The surface this nanobody covers is a patch of strands and neighbouring loops, with both charged and hydrophobic side chains, on a quercetin 2,3-dioxygenase C-terminal cupin domain-containing protein from Entomomonas.

Target: MNHKQISIRGCILCIGNGVEDDTFTNPNKNVGEINHYIFPILGSGSVSNGQKSLLLEEGKLTDLTAFVGNEINYQVAKESEWVAFNSLLERTMNVQIITETPTNLYKNDLEETIFVALKGEVTINEKSLLPFKSGRLFKSNKATIILNENSILAAITFKE

Starting nanobody: QVQLVESGGGLAQAGGSLRLSCAASGRTSSIAEYAWFRQPPGKEREFVAAGNWDMSRTYYADSVKGRFTISRDNAKNTVYLQMNSLKPEDTAVYYCAAALEYGFGQPEAYDYWGQGTQVTVSS

Modelled complex:
Amino acid sequence: MNHKQISIRGCILCIGNGVEDDTFTNPNKNVGEINHYIFPILGSGSVSNGQKSLLLEEGKLTDLTAFVGNEINYQVAKESEWVAFNSLLERTMNVQIITETPTNLYKNDLEETIFVALKGEVTINEKSLLPFKSGRLFKSNKATIILNENSILAAITFKE
Amino acid sequence: QVQLVESGGGLAQAGGSLRLSCAASGRTSSIAEYAWFRQPPGKEREFVAAGNWDMSRTYYADSVKGRFTISRDNAKNTVYLQMNSLKPEDTAVYYCAAALEYGFGQPEAYDYWGQGTQVTVSS
Repeated sequence: MNHKQISIRGCILCIGNGVEDDTFTNPNKNVGEINHYIFPILGSGSVSNGQKSLLLEEGKLTDLTAFVGNEINYQVAKESEWVAFNSLLERTMNVQIITETPTNLYKNDLEETIFVALKGEVTINEKSLLPFKSGRLFKSNKATIILNENSILAAITFKE
Repeated sequence: QVQLVESGGGLAQAGGSLRLSCAASGRTSSIAEYAWFRQPPGKEREFVAAGNWDMSRTYYADSVKGRFTISRDNAKNTVYLQMNSLKPEDTAVYYCAAALEYGFGQPEAYDYWGQGTQVTVSS
């Protein structure tokens, strides 16, 4: 399996392609309550820690933060694509996946939002965000978000 | 650390042209976006133009579209703002800014700022 790591403000993204039976190394296994999420961009699968299994569905964000174990095994579809989000700062991280152009302006009065495009091109305040490029929206500021066809955007926030 | 130094401001007549320069030095390889902002007299700083590091994507405030052009000379590590068809309302202190991640025109999202250069446009 090919893995790539991209560091963005407060988060590490692990990006990879699936094979039938694959093991993904979790950088925060056994370390506190560090948020960990996985999002299948293409394909589906499952993850197991020997006691429990979770279904990984294409287009659905799965929270693995409490999914701690001695050994974590991933079983993903052949030629799947996925991204894992790992918090760097031991702060509570929330990830929202946006797949359709919102009808309202984006605004968060409480927290700064980090936008990262996961697929396709996303326009934020008339500026293009290409896959795995990121941008910052300070709290209380507004953003017009436009997704091109087959685009996926992640909105990442951190709670103090 | 990045340092930004603007030059090229001054007095112009309405309808005239000026070109602003922003020399960037230091650890500039990590910069994702360069921008120009301006602060008109008695008003808050407002977005003018931005471009990614290689200027393959550029963006403009509505008030300057078609008149202003942002560009960059990689060899000189210098960002430019070409200002044509100047109007009295273009009078402002112009600032160069740089961001490590896309700033979306928000002054708060730019990590580095120049000292500013005055542009005055008279009738």

All structures and binding effects here come from calculation, not experiment. Numbering is sequential along each chain and follows no antibody scheme. Mutations are always in the nanobody, and each variant is built on and compared with the reference, the best design so far.

## Variant 1

Q: Asp111 in CDR3 forms a salt bridge with target Arg9. What does p.Asp111Asn do?

A: Predicted affinity is lower, and no reliable pose emerges. Asparagine keeps the size but drops the charge, suggesting that the charge matters here.

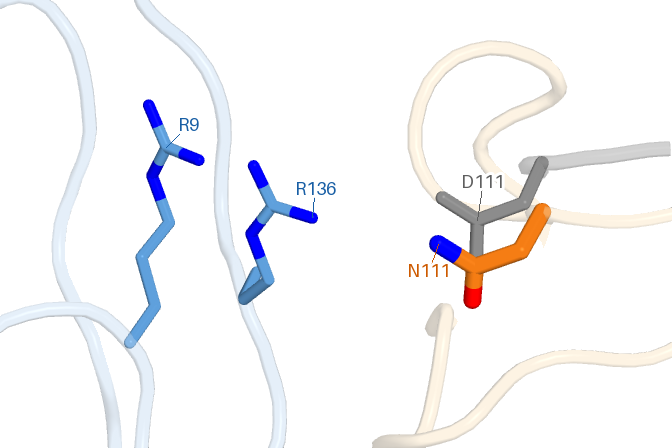
p.Asp111Asn with target Arg9 and Arg136; close-ups show the old side chain in gray, the new in orange and target residues in blue. These views use one predicted model apiece and draw its polar contacts as dashes; only those that persist from model to model count as bonds in the text.

## Variant 2

Q: Arg57 in CDR2 pairs with target Glu121 and lies against Ser128 and Leu130. Glu101 in CDR3 meets target Arg9 through a salt bridge and a hydrogen bond to its backbone, and touches Arg136. How does p.Arg57Tyr/p.Glu101Lys fare?

A: It is expected to be a weaker binder, with uncertain placement. Lysine may be repelled by the target arginines, though either mutation could be responsible.

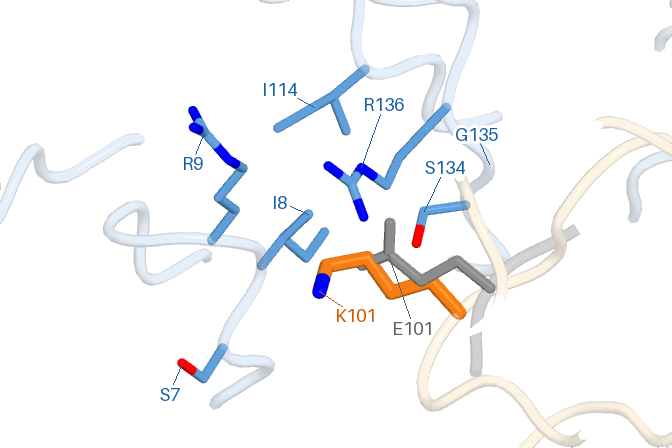
p.Glu101Lys with target Arg9, Ser134 and Arg136.

## Variant 3

Q: In CDR3, Glu108 rests on target Phe138, while Asp111 pairs with target Arg9. What follows from p.Glu108Asp/p.Asp111Tyr?

A: The calculation disfavors it and cannot settle on a pose. Losing the acid at 111 is again a plausible cause, but the shorter side chain at 108 may contribute.

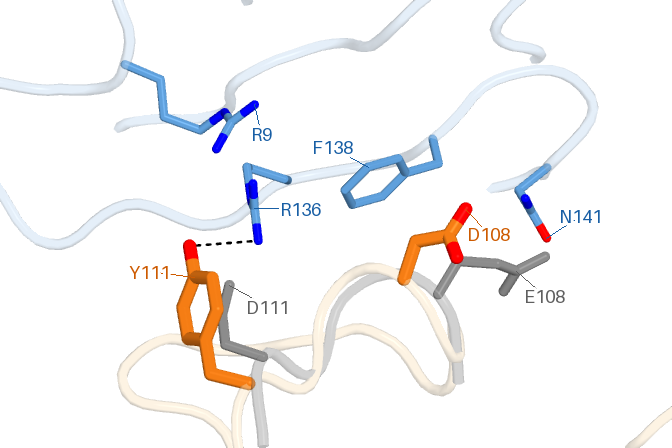
p.Glu108Asp/p.Asp111Tyr with target Arg9, Arg136 and Phe138.

## Variant 4

Q: Glu101 pairs with target Arg9. Its neighbour Tyr102 touches target Leu129 and makes backbone-to-backbone hydrogen bonds with Ser134 and Arg136. What about p.Glu101Leu/p.Tyr102Trp?

A: This variant is predicted to bind more weakly, and its contacts are unresolved. Leucine cannot form the salt bridge, and tryptophan might disturb the backbone pairing.

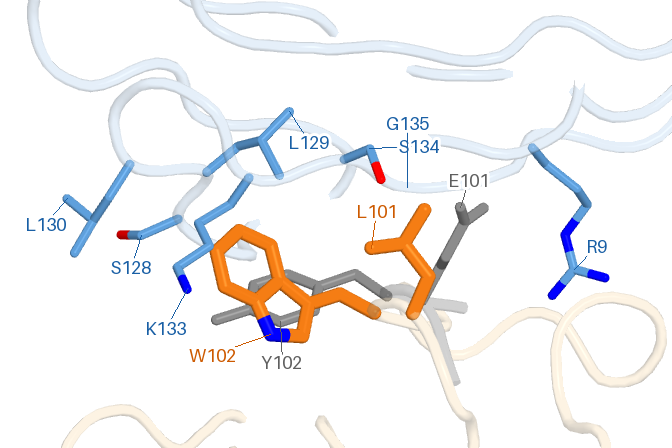
p.Glu101Leu/p.Tyr102Trp laid onto the reference pose, with target Arg9, Leu129 and Ser134.

## Variant 5

Q: In CDR3, Gly105 grazes target Lys127. Gln106 hydrogen-bonds to the target backbone at Arg136 and Phe138 and to Asn141, and touches Leu137. What is the effect of p.Gly105Pro/p.Gln106Glu?

A: Predicted affinity is lower, with no dependable pose. Glutamate lacks glutamine's hydrogen-bond donor and proline restricts the loop, so either could hurt.

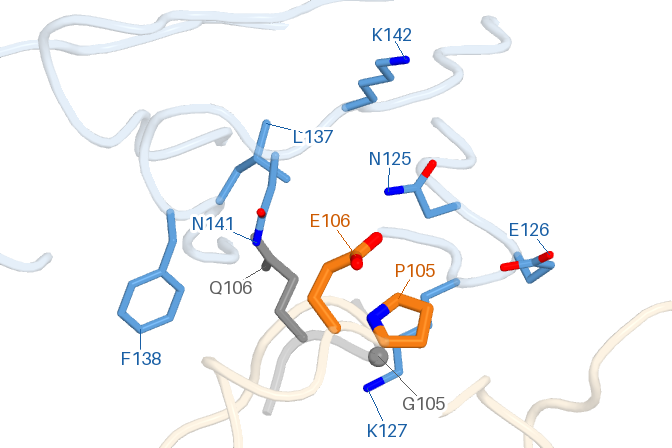
p.Gly105Pro/p.Gln106Glu with target Lys127, Leu137, Phe138 and Asn141.

## Variant 6

Q: Arg57 and Glu101 form salt bridges with target Glu121 and Arg9, respectively. How does p.Arg57Asp/p.Glu101Tyr compare?

A: It is disfavored by the calculation, which leaves its position in doubt. Neither new residue can keep the original charge pairing, and their effects cannot be separated.

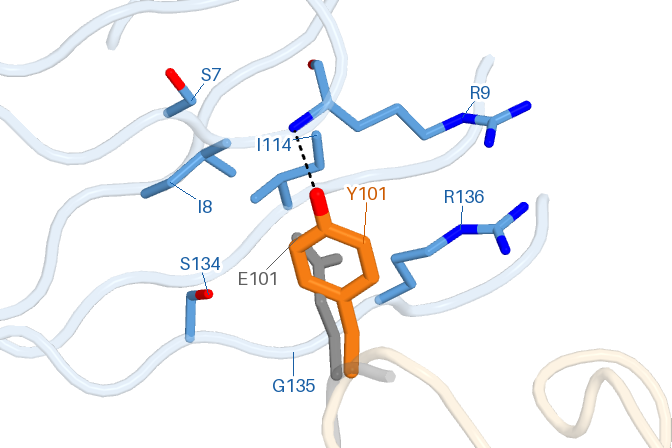
p.Glu101Tyr with target Arg9, Ser134 and Arg136.

## Variant 7

Q: Phe104 in CDR3 nestles against target Ile124, Lys127, Gly135 and Arg136. What happens with p.Phe104Thr?

A: The variant is expected to be a weaker binder, and no trustworthy pose is found. Small, polar threonine probably cannot cover the surface that the ring does.

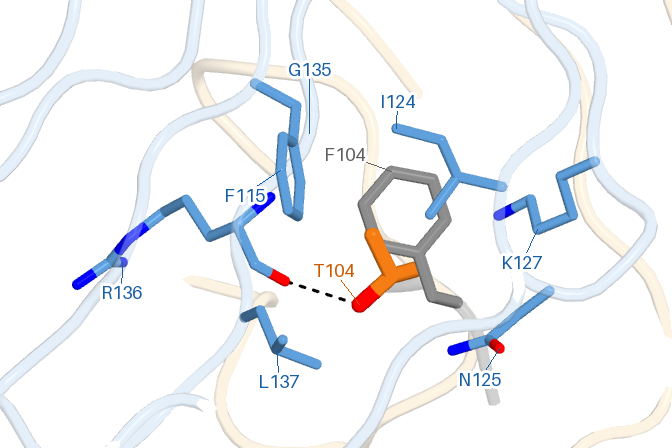
p.Phe104Thr with target Ile124, Lys127, Gly135 and Arg136.

## Variant 8

Q: Glu101 engages target Arg9 and touches Arg136. What does p.Glu101Phe do alone?

A: It is predicted to bind more weakly, without a well-defined pose. This isolates position 101 and suggests that a ring is a poor substitute for an acid among these arginines.

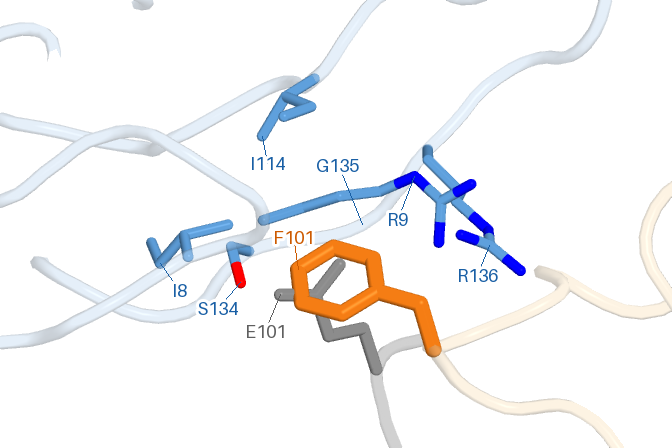
p.Glu101Phe with target Arg9, Ser134 and Arg136.

## Variant 9

Q: Glu108 lies against target Phe138. What comes of p.Glu108Arg?

A: Predicted affinity is higher, and this variant becomes the reference. Arg108 keeps the Phe138 contact and adds a salt bridge with target Glu111. The long, positive side chain likely helps by reaching an acid that glutamate could not pair with.

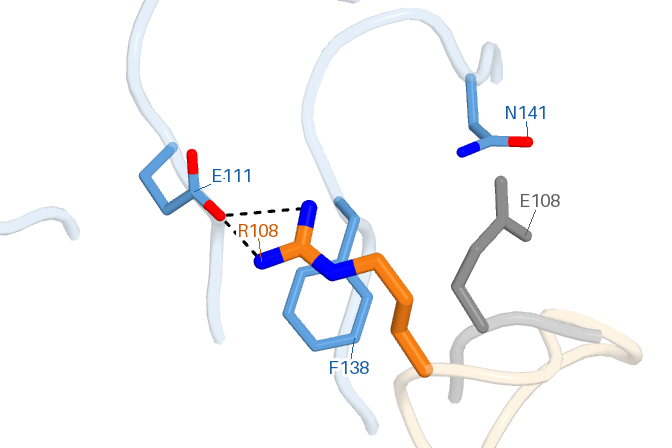
p.Glu108Arg with target Glu111, Phe138 and Asn141.

## Variant 10

Q: Phe104 sits against target Ile124, Lys127, Gly135 and Arg136. How does p.Phe104Val fare?

A: It is expected to be a much weaker binder and cannot be placed reliably. Together with the threonine result, this suggests that hydrophobicity is not enough and that the ring's size and shape matter.

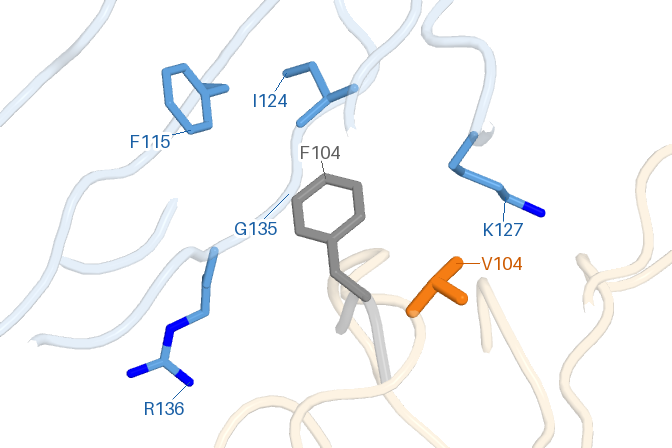
p.Phe104Val laid onto the reference pose, with target Phe115, Ile124 and Lys127.

## Variant 11

Q: In the current reference, Arg57 pairs with target Glu121 and touches Ser128. Glu101 pairs with target Arg9, hydrogen-bonds to its backbone and to Ser134, and touches Arg136. What does p.Arg57Ser/p.Glu101Asp do?

A: It is predicted to bind more tightly, and both mutations carry forward. Ser57 gives up the salt bridge and hydrogen-bonds to target Lys127. Asp101 keeps the Arg9 bridge and lies against target Ser134 and Gly135. Tyr102 now also touches target Ser134, and Phe104 reaches target Leu129. Shorter side chains may let the loops settle better while preserving the acid at 101, but neither mutation can be credited alone.

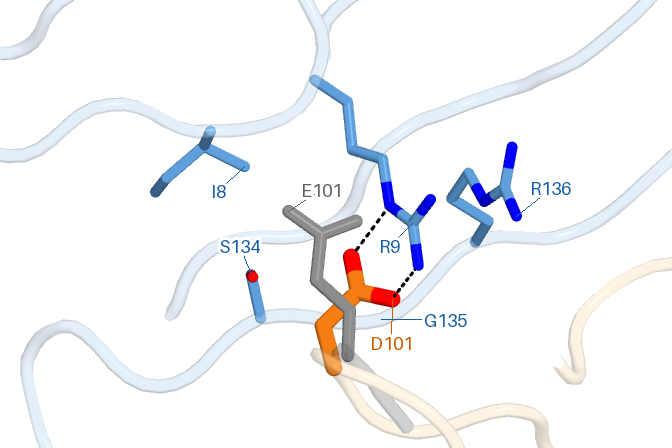
p.Glu101Asp with target Arg9, Ser134 and Gly135.

## Variant 12

Q: Glu33 in CDR1 only brushes target Lys127, and Asp111 pairs with target Arg9. What about p.Glu33Asp/p.Asp111Ser?

A: The calculation strongly disfavors it and gives no credible pose. Another loss of charge at 111 fits the earlier pattern, although shortening residue 33 may also count.

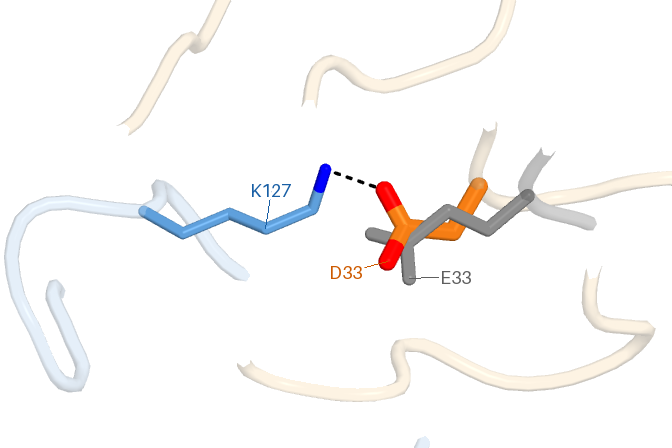
p.Glu33Asp with target Lys127.

## Variant 13

Q: Asn52 in CDR2 makes slight contact with target Lys127. Phe104 touches target Ile124, Lys127, Leu129, Gly135 and Arg136. What follows from p.Asn52Gly/p.Phe104Trp?

A: Predicted affinity is far lower, and the pose is uncertain. Tryptophan may be too bulky for the space phenylalanine fills, or glycine may loosen CDR2.

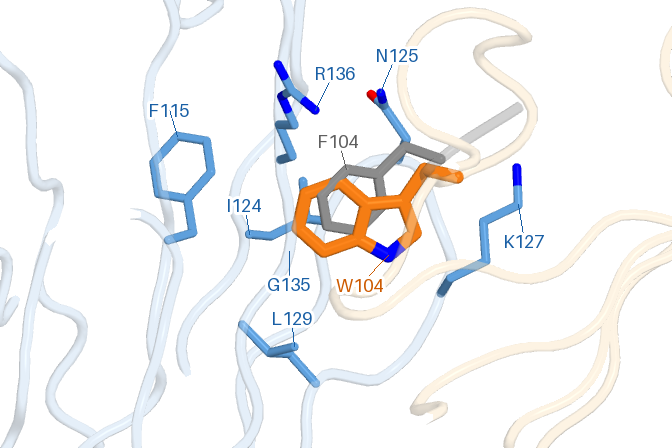
p.Phe104Trp with target Ile124, Lys127, Leu129 and Arg136.

## Variant 14

Q: Tyr59 in CDR2 leans on target Lys127, and Leu100 in CDR3 skims target Arg9. How does p.Tyr59Thr/p.Leu100Met compare?

A: It is predicted to bind much more weakly, with no settled pose. Removing the ring from beside the lysine's carbon chain could be costly, but the methionine's share is unknown.

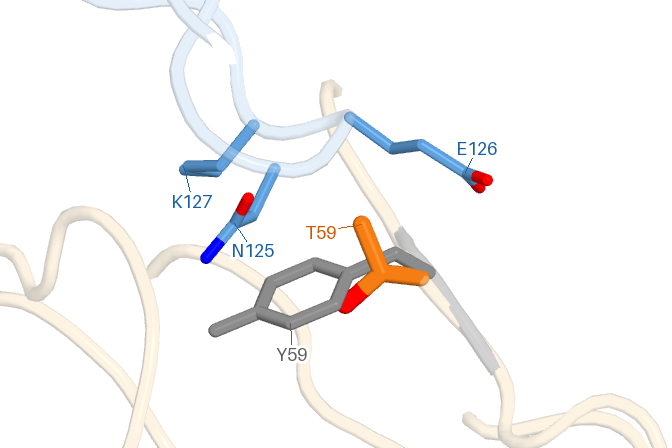
p.Tyr59Thr laid onto the reference pose, with target Glu126 and Lys127.

## Variant 15

Q: Phe104 fills the patch around target Ile124 and Gly135, while Arg108 pairs with target Glu111 and touches Phe138. What is the effect of p.Phe104Trp/p.Arg108Tyr?

A: A much weaker binder is expected, and its contacts cannot be trusted. Tyrosine forfeits the salt bridge, and tryptophan, again not tested alone, may crowd its site.

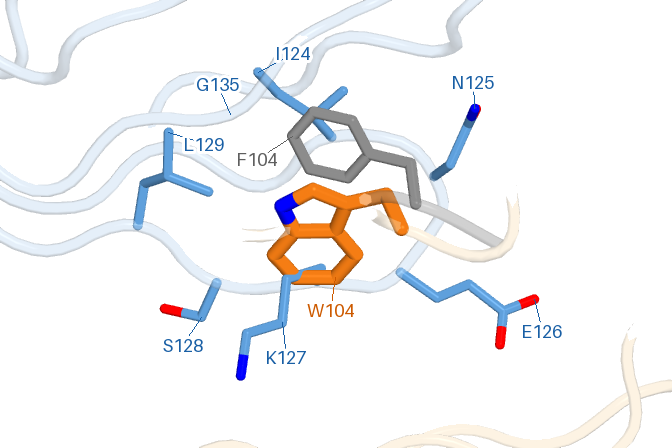
p.Phe104Trp laid onto the reference pose, with target Ile124, Lys127 and Leu129.

## Variant 16

Q: Asn52 grazes target Lys127, and Gln106 hydrogen-bonds to target Asn141 and the backbone of Arg136 and Phe138. What happens with p.Asn52Asp/p.Gln106Ile?

A: It is heavily disfavored by the calculation, which finds no convincing pose. Isoleucine's side chain cannot hydrogen-bond, a likely cost, though the new charge at 52 may play a part.

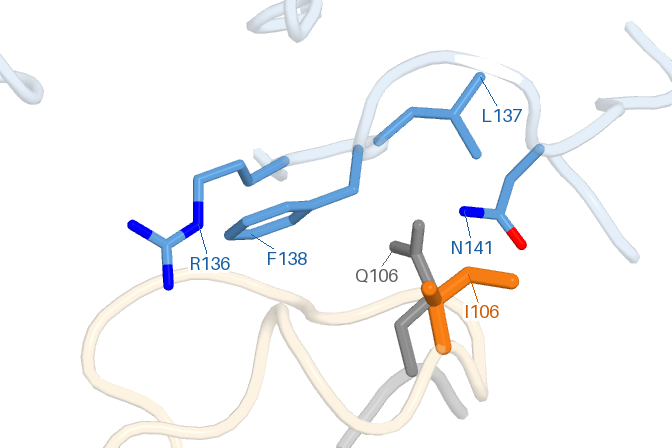
p.Gln106Ile with target Arg136, Leu137, Phe138 and Asn141.

## Variant 17

Q: Ala32 in CDR1 has no steady target contact. Tyr102 touches target Lys127, Leu129 and Ser134, and its backbone pairs with Ser134 and Arg136. What does p.Ala32Asp/p.Tyr102Ser do?

A: It is expected to be a stronger binder and becomes the reference. Asp32 forms a salt bridge with target Lys133. Ser102 keeps the backbone pairing and adds hydrogen bonds to target Lys127 and the Ser134 backbone. Glu33 now pairs with target Lys127 and Asp101 hydrogen-bonds to target Ser134, while the Ser57 hydrogen bond and Phe104's contact with target Leu129 are lost. Better polar matching to the lysines probably explains the gain, which belongs to the two mutations jointly.

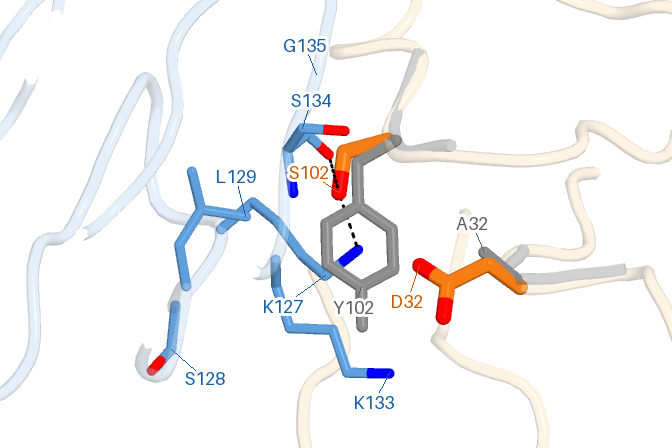
p.Ala32Asp/p.Tyr102Ser with target Lys127, Lys133 and Ser134.

## The resulting design

The best design overall carries p.Ala32Asp/p.Arg57Ser/p.Glu101Asp/p.Tyr102Ser/p.Glu108Arg. Its predicted affinity is far higher than that of the starting nanobody, and the modelled interface is moderately confident.

Final nanobody: QVQLVESGGGLAQAGGSLRLSCAASGRTSSIDEYAWFRQPPGKEREFVAAGNWDMSSTYYADSVKGRFTISRDNAKNTVYLQMNSLKPEDTAVYYCAAALDSGFGQPRAYDYWGQGTQVTVSS

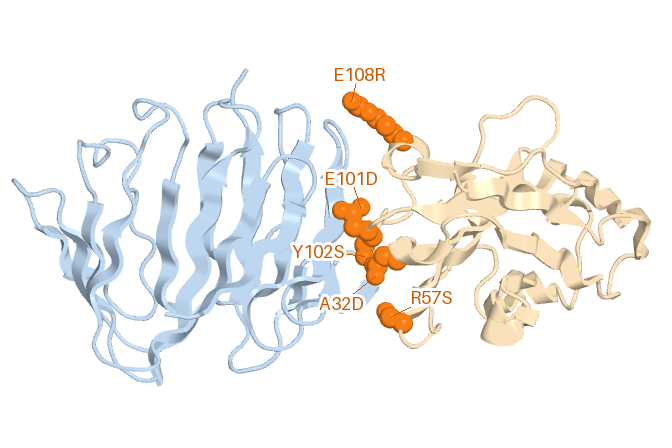
The whole final complex, with the target pale blue, the nanobody pale orange and side chains that differ from the start as orange spheres.

## What the target wants

The predictions favor an interface carried mainly by CDR3: acids at 101 and 111 facing target Arg9, phenylalanine at 104 against target Ile124 and its neighbours, and arginine at 108 reaching target Glu111. The best design also keeps Gln106 for hydrogen bonding and pairs the backbone of a small, polar Ser102 with the target strand at Ser134 and Arg136.

Around this core, the favored design sets Asp32 and Glu33 against target Lys133 and Lys127, and Ser57 and Tyr59 beside that same Lys127. Framework Lys65 pairs with target Glu126, although the nanobody's Asp62 brings a like charge close by.

The calculations argue most directly against removing the charge at 101 or 111 and against shrinking Phe104. Tryptophan at 102 or 104 and replacements of Tyr59 or Gln106 also look best avoided, though these are disfavored only in combination with other mutations.